Minibinder design against the flagellar protein FliT

A tyrosine is the landmark of this site on FliT from Jeotgalibaca, its ring lying within a long, mostly helical surface of hydrophobic and charged residues. Nothing here is measured: structures and outcomes alike are computed predictions.

Target sequence: MSNRLTVLEEMNHVLDSWDNQAESGADIIQQMKPLIEGLKGLPNDPYTVEEDQLLKDIYKKETRLVSVMEVAREEIAQELIGLNKNKTAAQHYVYSKQTPIFVNQEL

Starting minibinder, 73 residues: SKKEAKLYLKIFQPTRRRSKKAEEAFDEIMKDIAEDGDPEPSEIIERYKKFSEAIESFIEDDMSAIIEILLSQ

Computed backbone of the complex, before any changes:
Amino acid sequence: MSNRLTVLEEMNHVLDSWDNQAESGADIIQQMKPLIEGLKGLPNDPYTVEEDQLLKDIYKKETRLVSVMEVAREEIAQELIGLNKNKTAAQHYVYSKQTPIFVNQEL
Amino acid sequence: SKKEAKLYLKIFQPTRRRSKKAEEAFDEIMKDIAEDGDPEPSEIIERYKKFSEAIESFIEDDMSAIIEILLSQ
Repeated sequence: MSNRLTVLEEMNHVLDSWDNQAESGADIIQQMKPLIEGLKGLPNDPYTVEEDQLLKDIYKKETRLVSVMEVAREEIAQELIGLNKNKTAAQHYVYSKQTPIFVNQEL
Repeated sequence: SKKEAKLYLKIFQPTRRRSKKAEEAFDEIMKDIAEDGDPEPSEIIERYKKFSEAIESFIEDDMSAIIEILLSQ
């Protein structure tokens, strides 16, 4: 019985359970923590084709989760910038609404 | 395959929305707002920080581990 495949399937299930709301994303991240720790604790045997595909699907879903949460965080940042607009000269440093969060820079 | 994994990771990358200078300037904005002591803006700052902490820990602990595995295949 593959303990690794079971962990990967549970990770995928947790991500699929997400209601697509930024505010619930932290709960999903907390649920993922014991699963990724479990995965790290397993032997590093070569991944099967099924496991490799599942890992890619997981990563794609995680990337999307982060992107949705980053959009929400940017909206909060713009709210804070707006609150500060009339109080300090520091408001000259502007975070543009038009800056695409989903356009990747190489990391 | 490693070549296939590298292509996949190029397509699906987490995004960092601000440069280091932009982050430092935004931190000064939050500091100025917090110094006013108003409870409503302070709650909004806490929401921002909770998102930041969750996102950064996830990228660093979870997503980085998956990247390492994908690159090792």

The binder lays its second helix along the site, from target Leu80 past Tyr59 to Tyr47. Each candidate makes several changes to the current lead, initially the starting design. The replaced residues are always the binder's.

1. The candidate has leucine in place of Ile33, alanine in place of Pro41 and tyrosine in place of Phe51. Loop residue Ile33 touches target Leu80, Pro41 meets target Leu83, and Phe51 sits among target Ala22, Met69, Ala72, Arg73 and Ile76. It outperforms the start in silico and becomes the current lead. Tyr51 keeps the same neighbours, Leu33 adds target Leu83 and Asn84, and Ala41 makes only light contact. The changes cannot be credited separately.

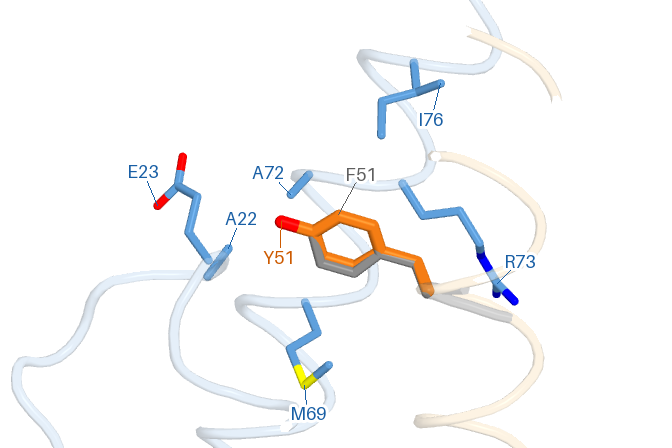
Tyrosine (orange) in place of Phe51 (gray), with target residues including Met69, Arg73 and Ile76 in blue. Throughout, dashed lines are the polar contacts of just the one model drawn; the discussion ignores those that don't recur across predictions.

2. Helix 2 takes asparagine in place of Ser52, valine in place of Ile55 and arginine in place of Phe58. Ser52 and Ile55 contact target Arg73, while Phe58 nestles among target Ile29, Met32, Glu62, Leu65 and Val66. By the model, binding is far less likely. Arg58 forms a salt bridge with target Glu62 but loses Met32 and Leu65; a charge may be costly in this largely nonpolar pocket.

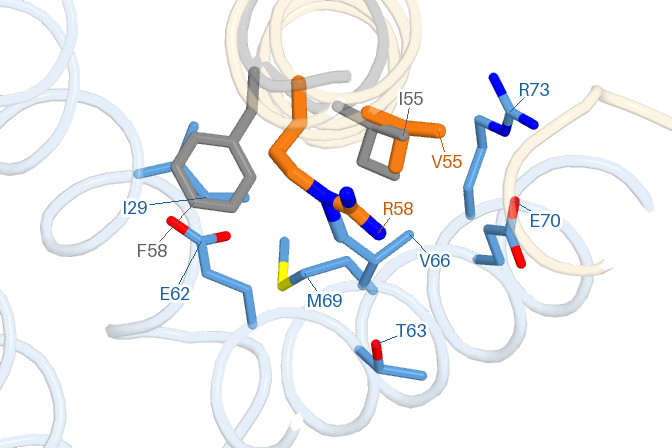
Arginine in place of Phe58 and valine in place of Ile55, near target Glu62, Val66 and Met69.

3. The changes are glutamate in place of Arg17, valine in place of Ile55 and phenylalanine in place of Met63. Arg17 has no steady partner, Ile55 touches target Met69, Glu70 and Arg73, and Met63 meets target Tyr59, Glu62 and Thr63. The candidate roughly ties in silico and is not kept. Val55 and Phe63 both reach target Val66, and their hydrophobic character may explain the tolerance.

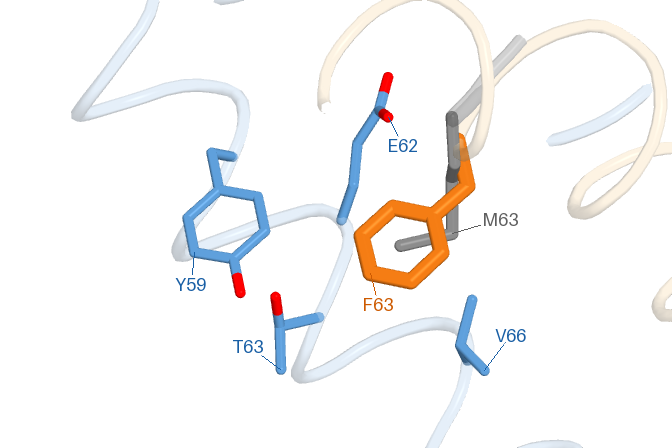
Phenylalanine in place of Met63, beside target Tyr59, Thr63 and Val66.

4. This candidate carries glutamine in place of Leu33, glutamate in place of Ile44 and tryptophan in place of Phe58. Leu33 and Ile44 lean on target Leu80, and Phe58 fills the pocket by target Met32. It is less likely to bind, by the model. Trp58 hydrogen-bonds to target Glu62 but misses Met32 and Leu65, and the polar newcomers probably suit target Leu80 poorly.

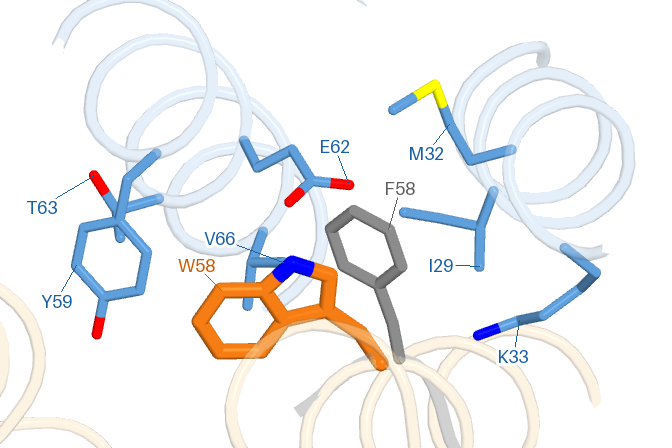
Tryptophan in place of Phe58, with target Ile29, Met32 and Glu62.

5. Next come valine in place of Thr15, leucine in place of Arg18 and arginine in place of Ile66. Thr15 makes no lasting contact, Arg18 pairs with target Glu74, and Ile66 rests against target Leu55 and Tyr59. The candidate underperforms badly in silico. Leu18 cannot keep the salt bridge, and Arg66 trades its neighbours for target Glu62, plausibly a poor exchange for hydrophobic packing.

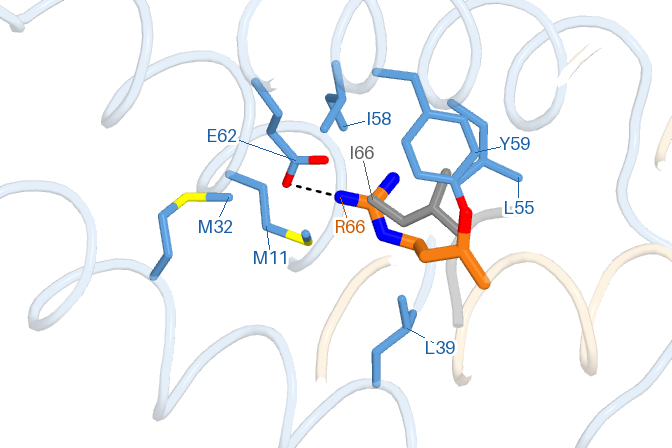
Arginine in place of Ile66, with target Leu55, Tyr59 and Glu62.

6. The binder receives isoleucine in place of Leu33, proline in place of Ala34 and phenylalanine in place of Tyr51. Leu33 touches target Leu80, Leu83 and Asn84, Ala34 has no steady partner, and Tyr51 lies by target Met69 and Ile76. More likely to bind by the model, this becomes the current lead. Positions 33 and 51 are back to their starting residues, and Pro34 only grazes target Asn84. Proline may stiffen the loop; binder Tyr8 also gains contact with target Leu55 and Tyr59.

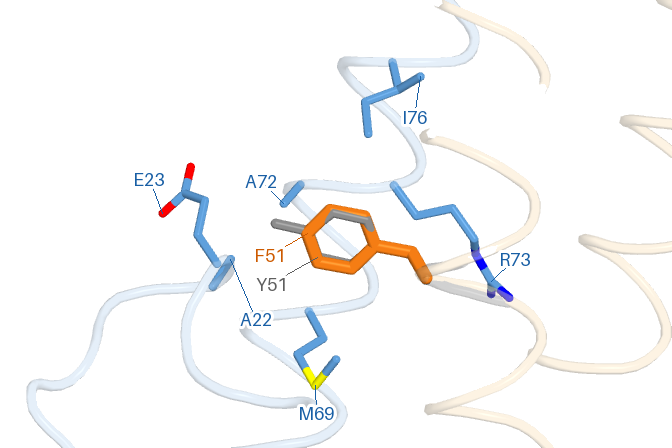
Phenylalanine in place of Tyr51, among target Ala22, Met69 and Ile76.

7. Helix 2 now has lysine in place of Arg47, methionine in place of Phe51 and valine in place of Met63. Their old target partners include Glu79, Ile76 and Tyr59, respectively. In silico the result is about even, and the current lead stays. Lys47 preserves the salt bridge to target Glu79, Met51 loses target Ala72 and Ile76, and Val63 has no stable contact. New contacts between helix 1 and target Tyr59 may compensate.

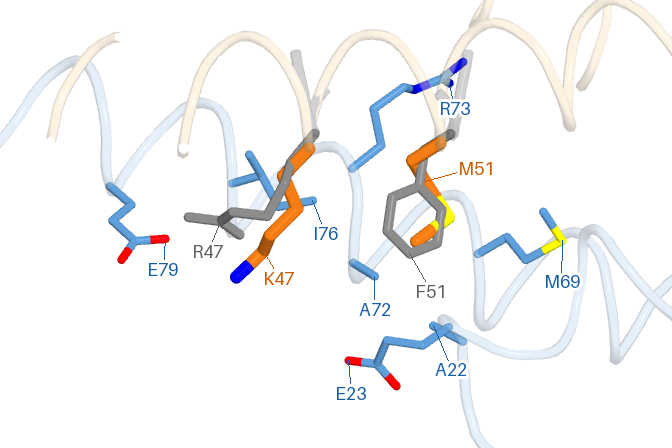
Methionine in place of Phe51 and lysine in place of Arg47, near target Met69, Ile76 and Glu79.

8. The candidate combines leucine in place of Phe58, lysine in place of Met63 and leucine in place of Ile69. Phe58 occupies its pocket, Met63 touches target Tyr59 and Glu62, and Ile69 meets target Leu39, Lys40, Asn44 and Tyr47. The model finds it far less likely to bind. Leu58 retains only target Ile29 and Glu62, Leu69 only target Tyr47, and Lys63 disengages. Thinner packing along the helix is a likely cause.

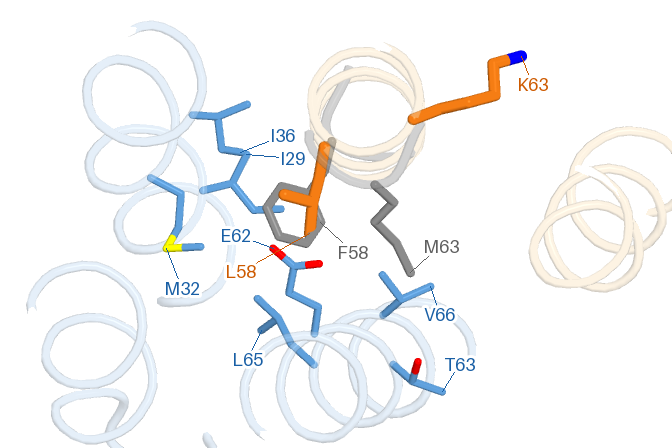
Leucine in place of Phe58 and lysine in place of Met63, with target Ile29, Glu62 and Val66.

9. Here the changes are tyrosine in place of Phe51, tyrosine in place of Ser72 and leucine in place of Gln73. Phe51 lies by target Met69; at the C-terminus, Ser72 and Gln73 hydrogen-bond to target Asn44, and Gln73 also to the backbone of target Asp45. The candidate underperforms in silico. Tyr51 keeps the ring's contacts, so the vanished terminal hydrogen bonds seem the likelier explanation.

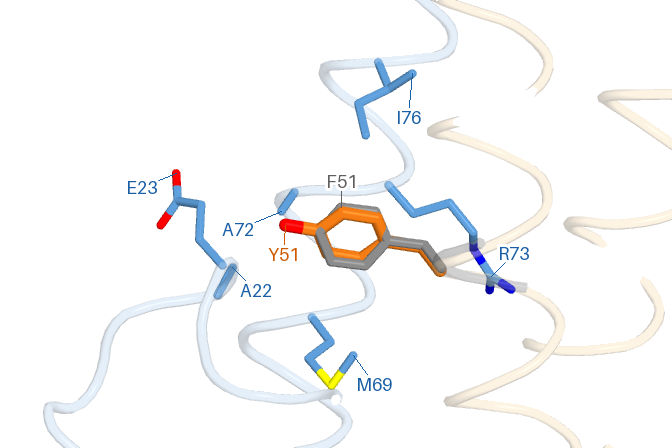
Tyrosine in place of Phe51, beside target Met69, Ala72 and Arg73.

10. This one has isoleucine in place of Tyr8, threonine in place of Ser72 and asparagine in place of Gln73. Tyr8, on helix 1, lies against target Leu55, Lys56 and Tyr59, while the terminal pair holds target Asn44. Binding is less likely, by the model. Ile8 merely brushes target Lys56, Thr72 loses contact, and Asn73 keeps only target Tyr47, suggesting a looser grip at both termini.

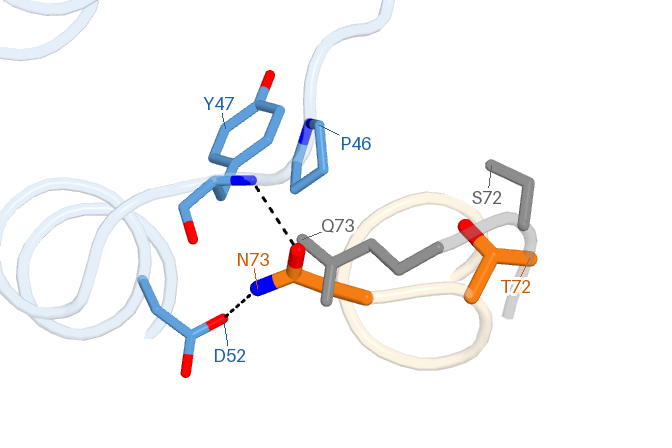
Asparagine in place of Gln73 and threonine in place of Ser72, near target Pro46, Tyr47 and Asp52, with the old binder overlaid on the new pose.

11. The candidate puts tryptophan in place of Tyr8, histidine in place of Tyr48 and lysine in place of Met63. Tyr8 hydrogen-bonds to the backbone of target Lys56, Tyr48 touches target Arg73, Ile76 and Ala77, and Met63 meets target Tyr59. In silico it underperforms by a wide margin. His48 keeps its neighbours, but Trp8 lacks the hydrogen bond and Lys63 only skims the target. Either loss could contribute.

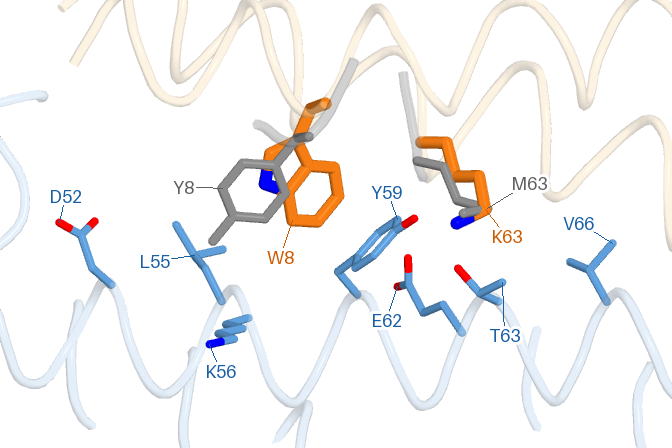
Tryptophan in place of Tyr8 and lysine in place of Met63, around target Lys56, Tyr59 and Glu62.

12. The changes are aspartate in place of Glu35, serine in place of Asp62 and glutamate in place of Ile69. Loop residue Glu35 has no steady partner, Asp62 sits near the like charge of target Glu62, and Ile69 lies against target Leu39, Lys40 and Tyr47. The model rates binding less likely. Ser62 hydrogen-bonds to target Glu62 and Glu69 to target Tyr47, but lost packing against target Leu39 and Lys40 may outweigh this.

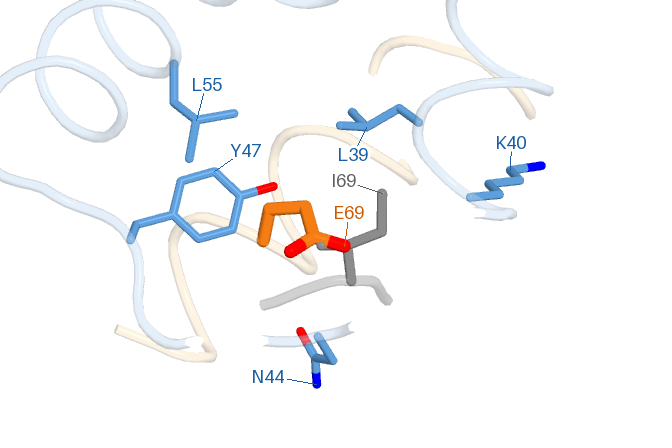
Glutamate in place of Ile69, with target Leu39, Lys40 and Tyr47.

13. The binder takes tryptophan in place of Tyr8, alanine in place of Asp32 and methionine in place of Ile69. Tyr8 bonds to target Lys56, Asp32 brushes target Asn84, and Ile69 sits between target Leu39 and Tyr47. It underperforms the current lead in silico. Ala32 gains a backbone hydrogen bond to target Asn84, apparently too little to offset Trp8 losing target Lys56 and Met69 losing target Lys40 and Tyr47.

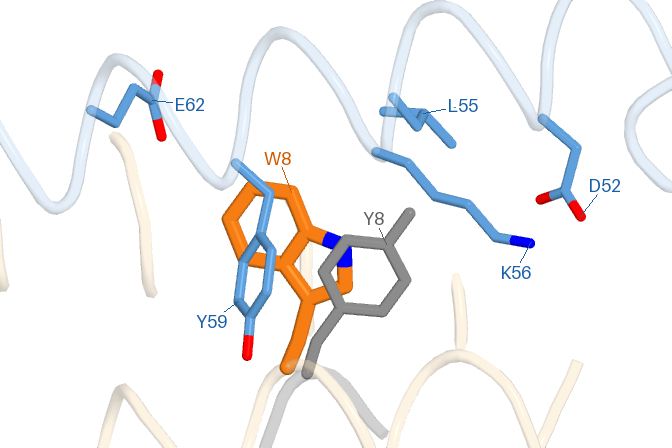
Tryptophan in place of Tyr8, beside target Leu55, Lys56 and Tyr59.

14. This candidate has alanine in place of Phe58, glutamate in place of Asp61 and asparagine in place of Leu70. Phe58 fills its pocket, Asp61 grazes target Ile36, and Leu70 touches target Leu55. By the model it is about as likely to bind, and it is not kept. Ala58 retains only target Ile29 and Glu62, and Asn70 makes little contact. A new salt bridge from Glu61 to target Lys33 may make up for the missing ring.

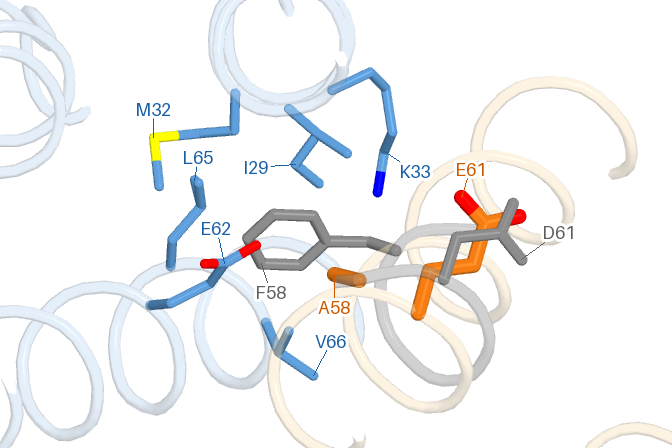
Alanine in place of Phe58 and glutamate in place of Asp61, near target Ile29, Lys33 and Glu62.

15. Next are glycine in place of Pro34, lysine in place of Ile44 and serine in place of Asp62. Pro34 skims target Asn84, Ile44 touches target Ile76, Glu79 and Leu80, and Asp62 meets target Ile36. The candidate underperforms in silico. Lys44 pairs with target Glu79 but leaves Ile76, and Ser62 again bonds to target Glu62. A floppier loop or poorer hydrophobic packing could be responsible.

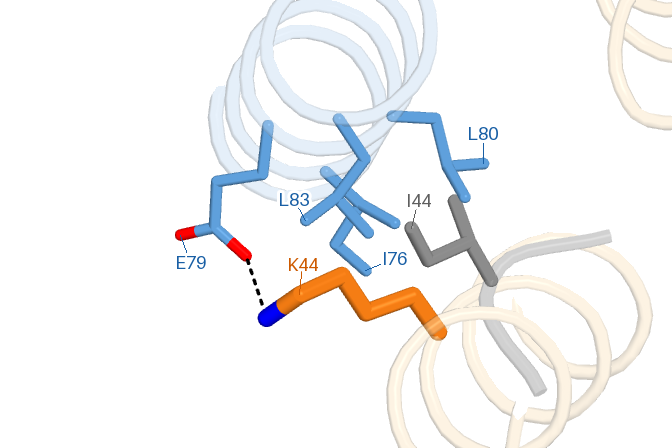
Lysine in place of Ile44, with target Ile76, Glu79 and Leu80.

16. Helix 2 receives methionine in place of Ile45, leucine in place of Met63 and threonine in place of Ile67. Ile45 touches target Leu80; Met63 makes a backbone hydrogen bond to target Tyr59, which Ile67 brushes. Binding is far less likely, by the model. Leu63 still touches target Tyr59 without that bond, and binder Tyr8 loses its bond to target Lys56. These modest shifts do not explain so large a drop.

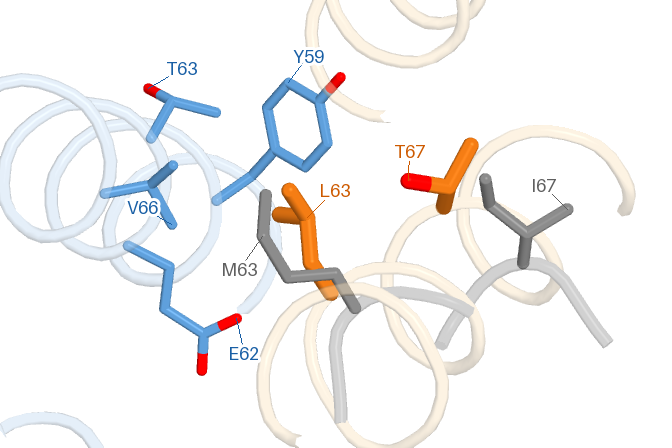
Leucine in place of Met63 and threonine in place of Ile67, beside target Tyr59 and Thr63.

17. The candidate carries alanine in place of Asp32, histidine in place of Tyr48 and leucine in place of Ile69. Asp32 grazes target Asn84, Tyr48 lies by target Ile76, and Ile69 contacts target Leu39, Lys40, Asn44 and Tyr47. In silico, it underperforms. Ala32 and His48 keep the old contacts, while Leu69 swaps target Lys40 and Asn44 for Leu55, hinting that shape matters at this position.

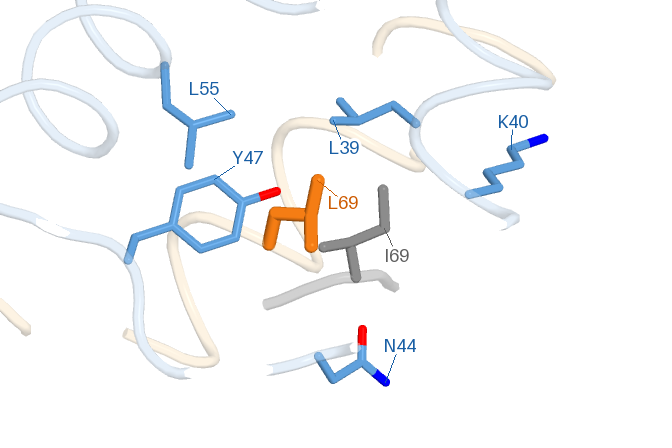
Leucine in place of Ile69, with target Leu39, Tyr47 and Leu55.

18. The changes are isoleucine in place of Ala22, tyrosine in place of Phe58 and valine in place of Ile66. Binder Ala22 brushes target Arg73, Phe58 reaches target Met32, and Ile66 touches target Leu55 and Tyr59. The candidate is less likely to bind, by the model. Ile22 gains packing and Val66 keeps its partners, but Tyr58 loses target Met32, perhaps because a hydroxyl fits poorly there.

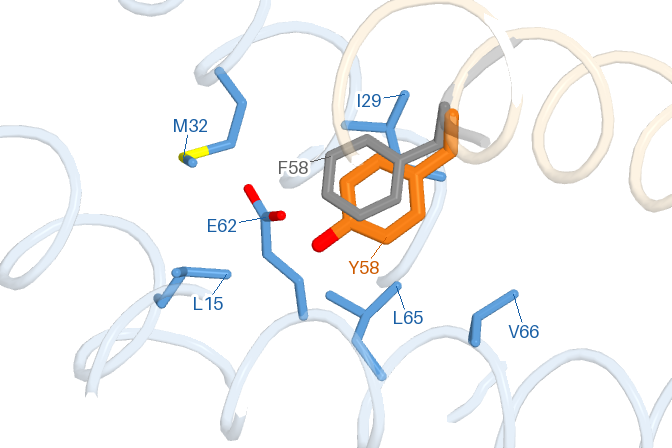
Tyrosine in place of Phe58, among target Ile29, Met32 and Leu65.

Candidate 6 is the best overall and far outperforms the start in silico. Its only net changes are proline in place of Ala34 and alanine in place of Pro41. Neither makes much contact, so they may act through the shape of the loop and the start of helix 2.

Final sequence: SKKEAKLYLKIFQPTRRRSKKAEEAFDEIMKDIPEDGDPEASEIIERYKKFSEAIESFIEDDMSAIIEILLSQ

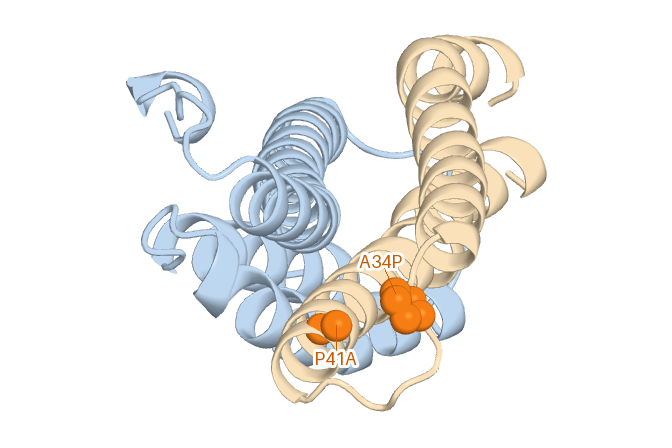
The final complex, with the target pale blue, the binder pale orange and side chains that differ from the start as orange spheres.

The predictions favor a long hydrophobic face on binder helix 2, although no change is tested alone. Ile44 and Ile45 cover target Leu80, Tyr48 and Phe51 meet target Arg73 and Ile76, Phe58 reaches target Met32, Met63 and Ile66 lie against target Tyr59, and Ile69 fits by target Leu39 and Tyr47. They also favor hydrogen bonds from binder Tyr8, Ser72 and Gln73, with proline at 34 and alanine at 41.

Binder position 51 appears to accept tyrosine or methionine, and 63 phenylalanine or valine, though the candidate with leucine there fares badly. Position 58 gives up its phenylalanine without predicted cost only for alanine, alongside Glu61 and Asn70. The predictions argue against replacing Tyr8 or Ile69, and against charges at binder positions 44, 58, 63, 66 and 69, even where a salt bridge forms.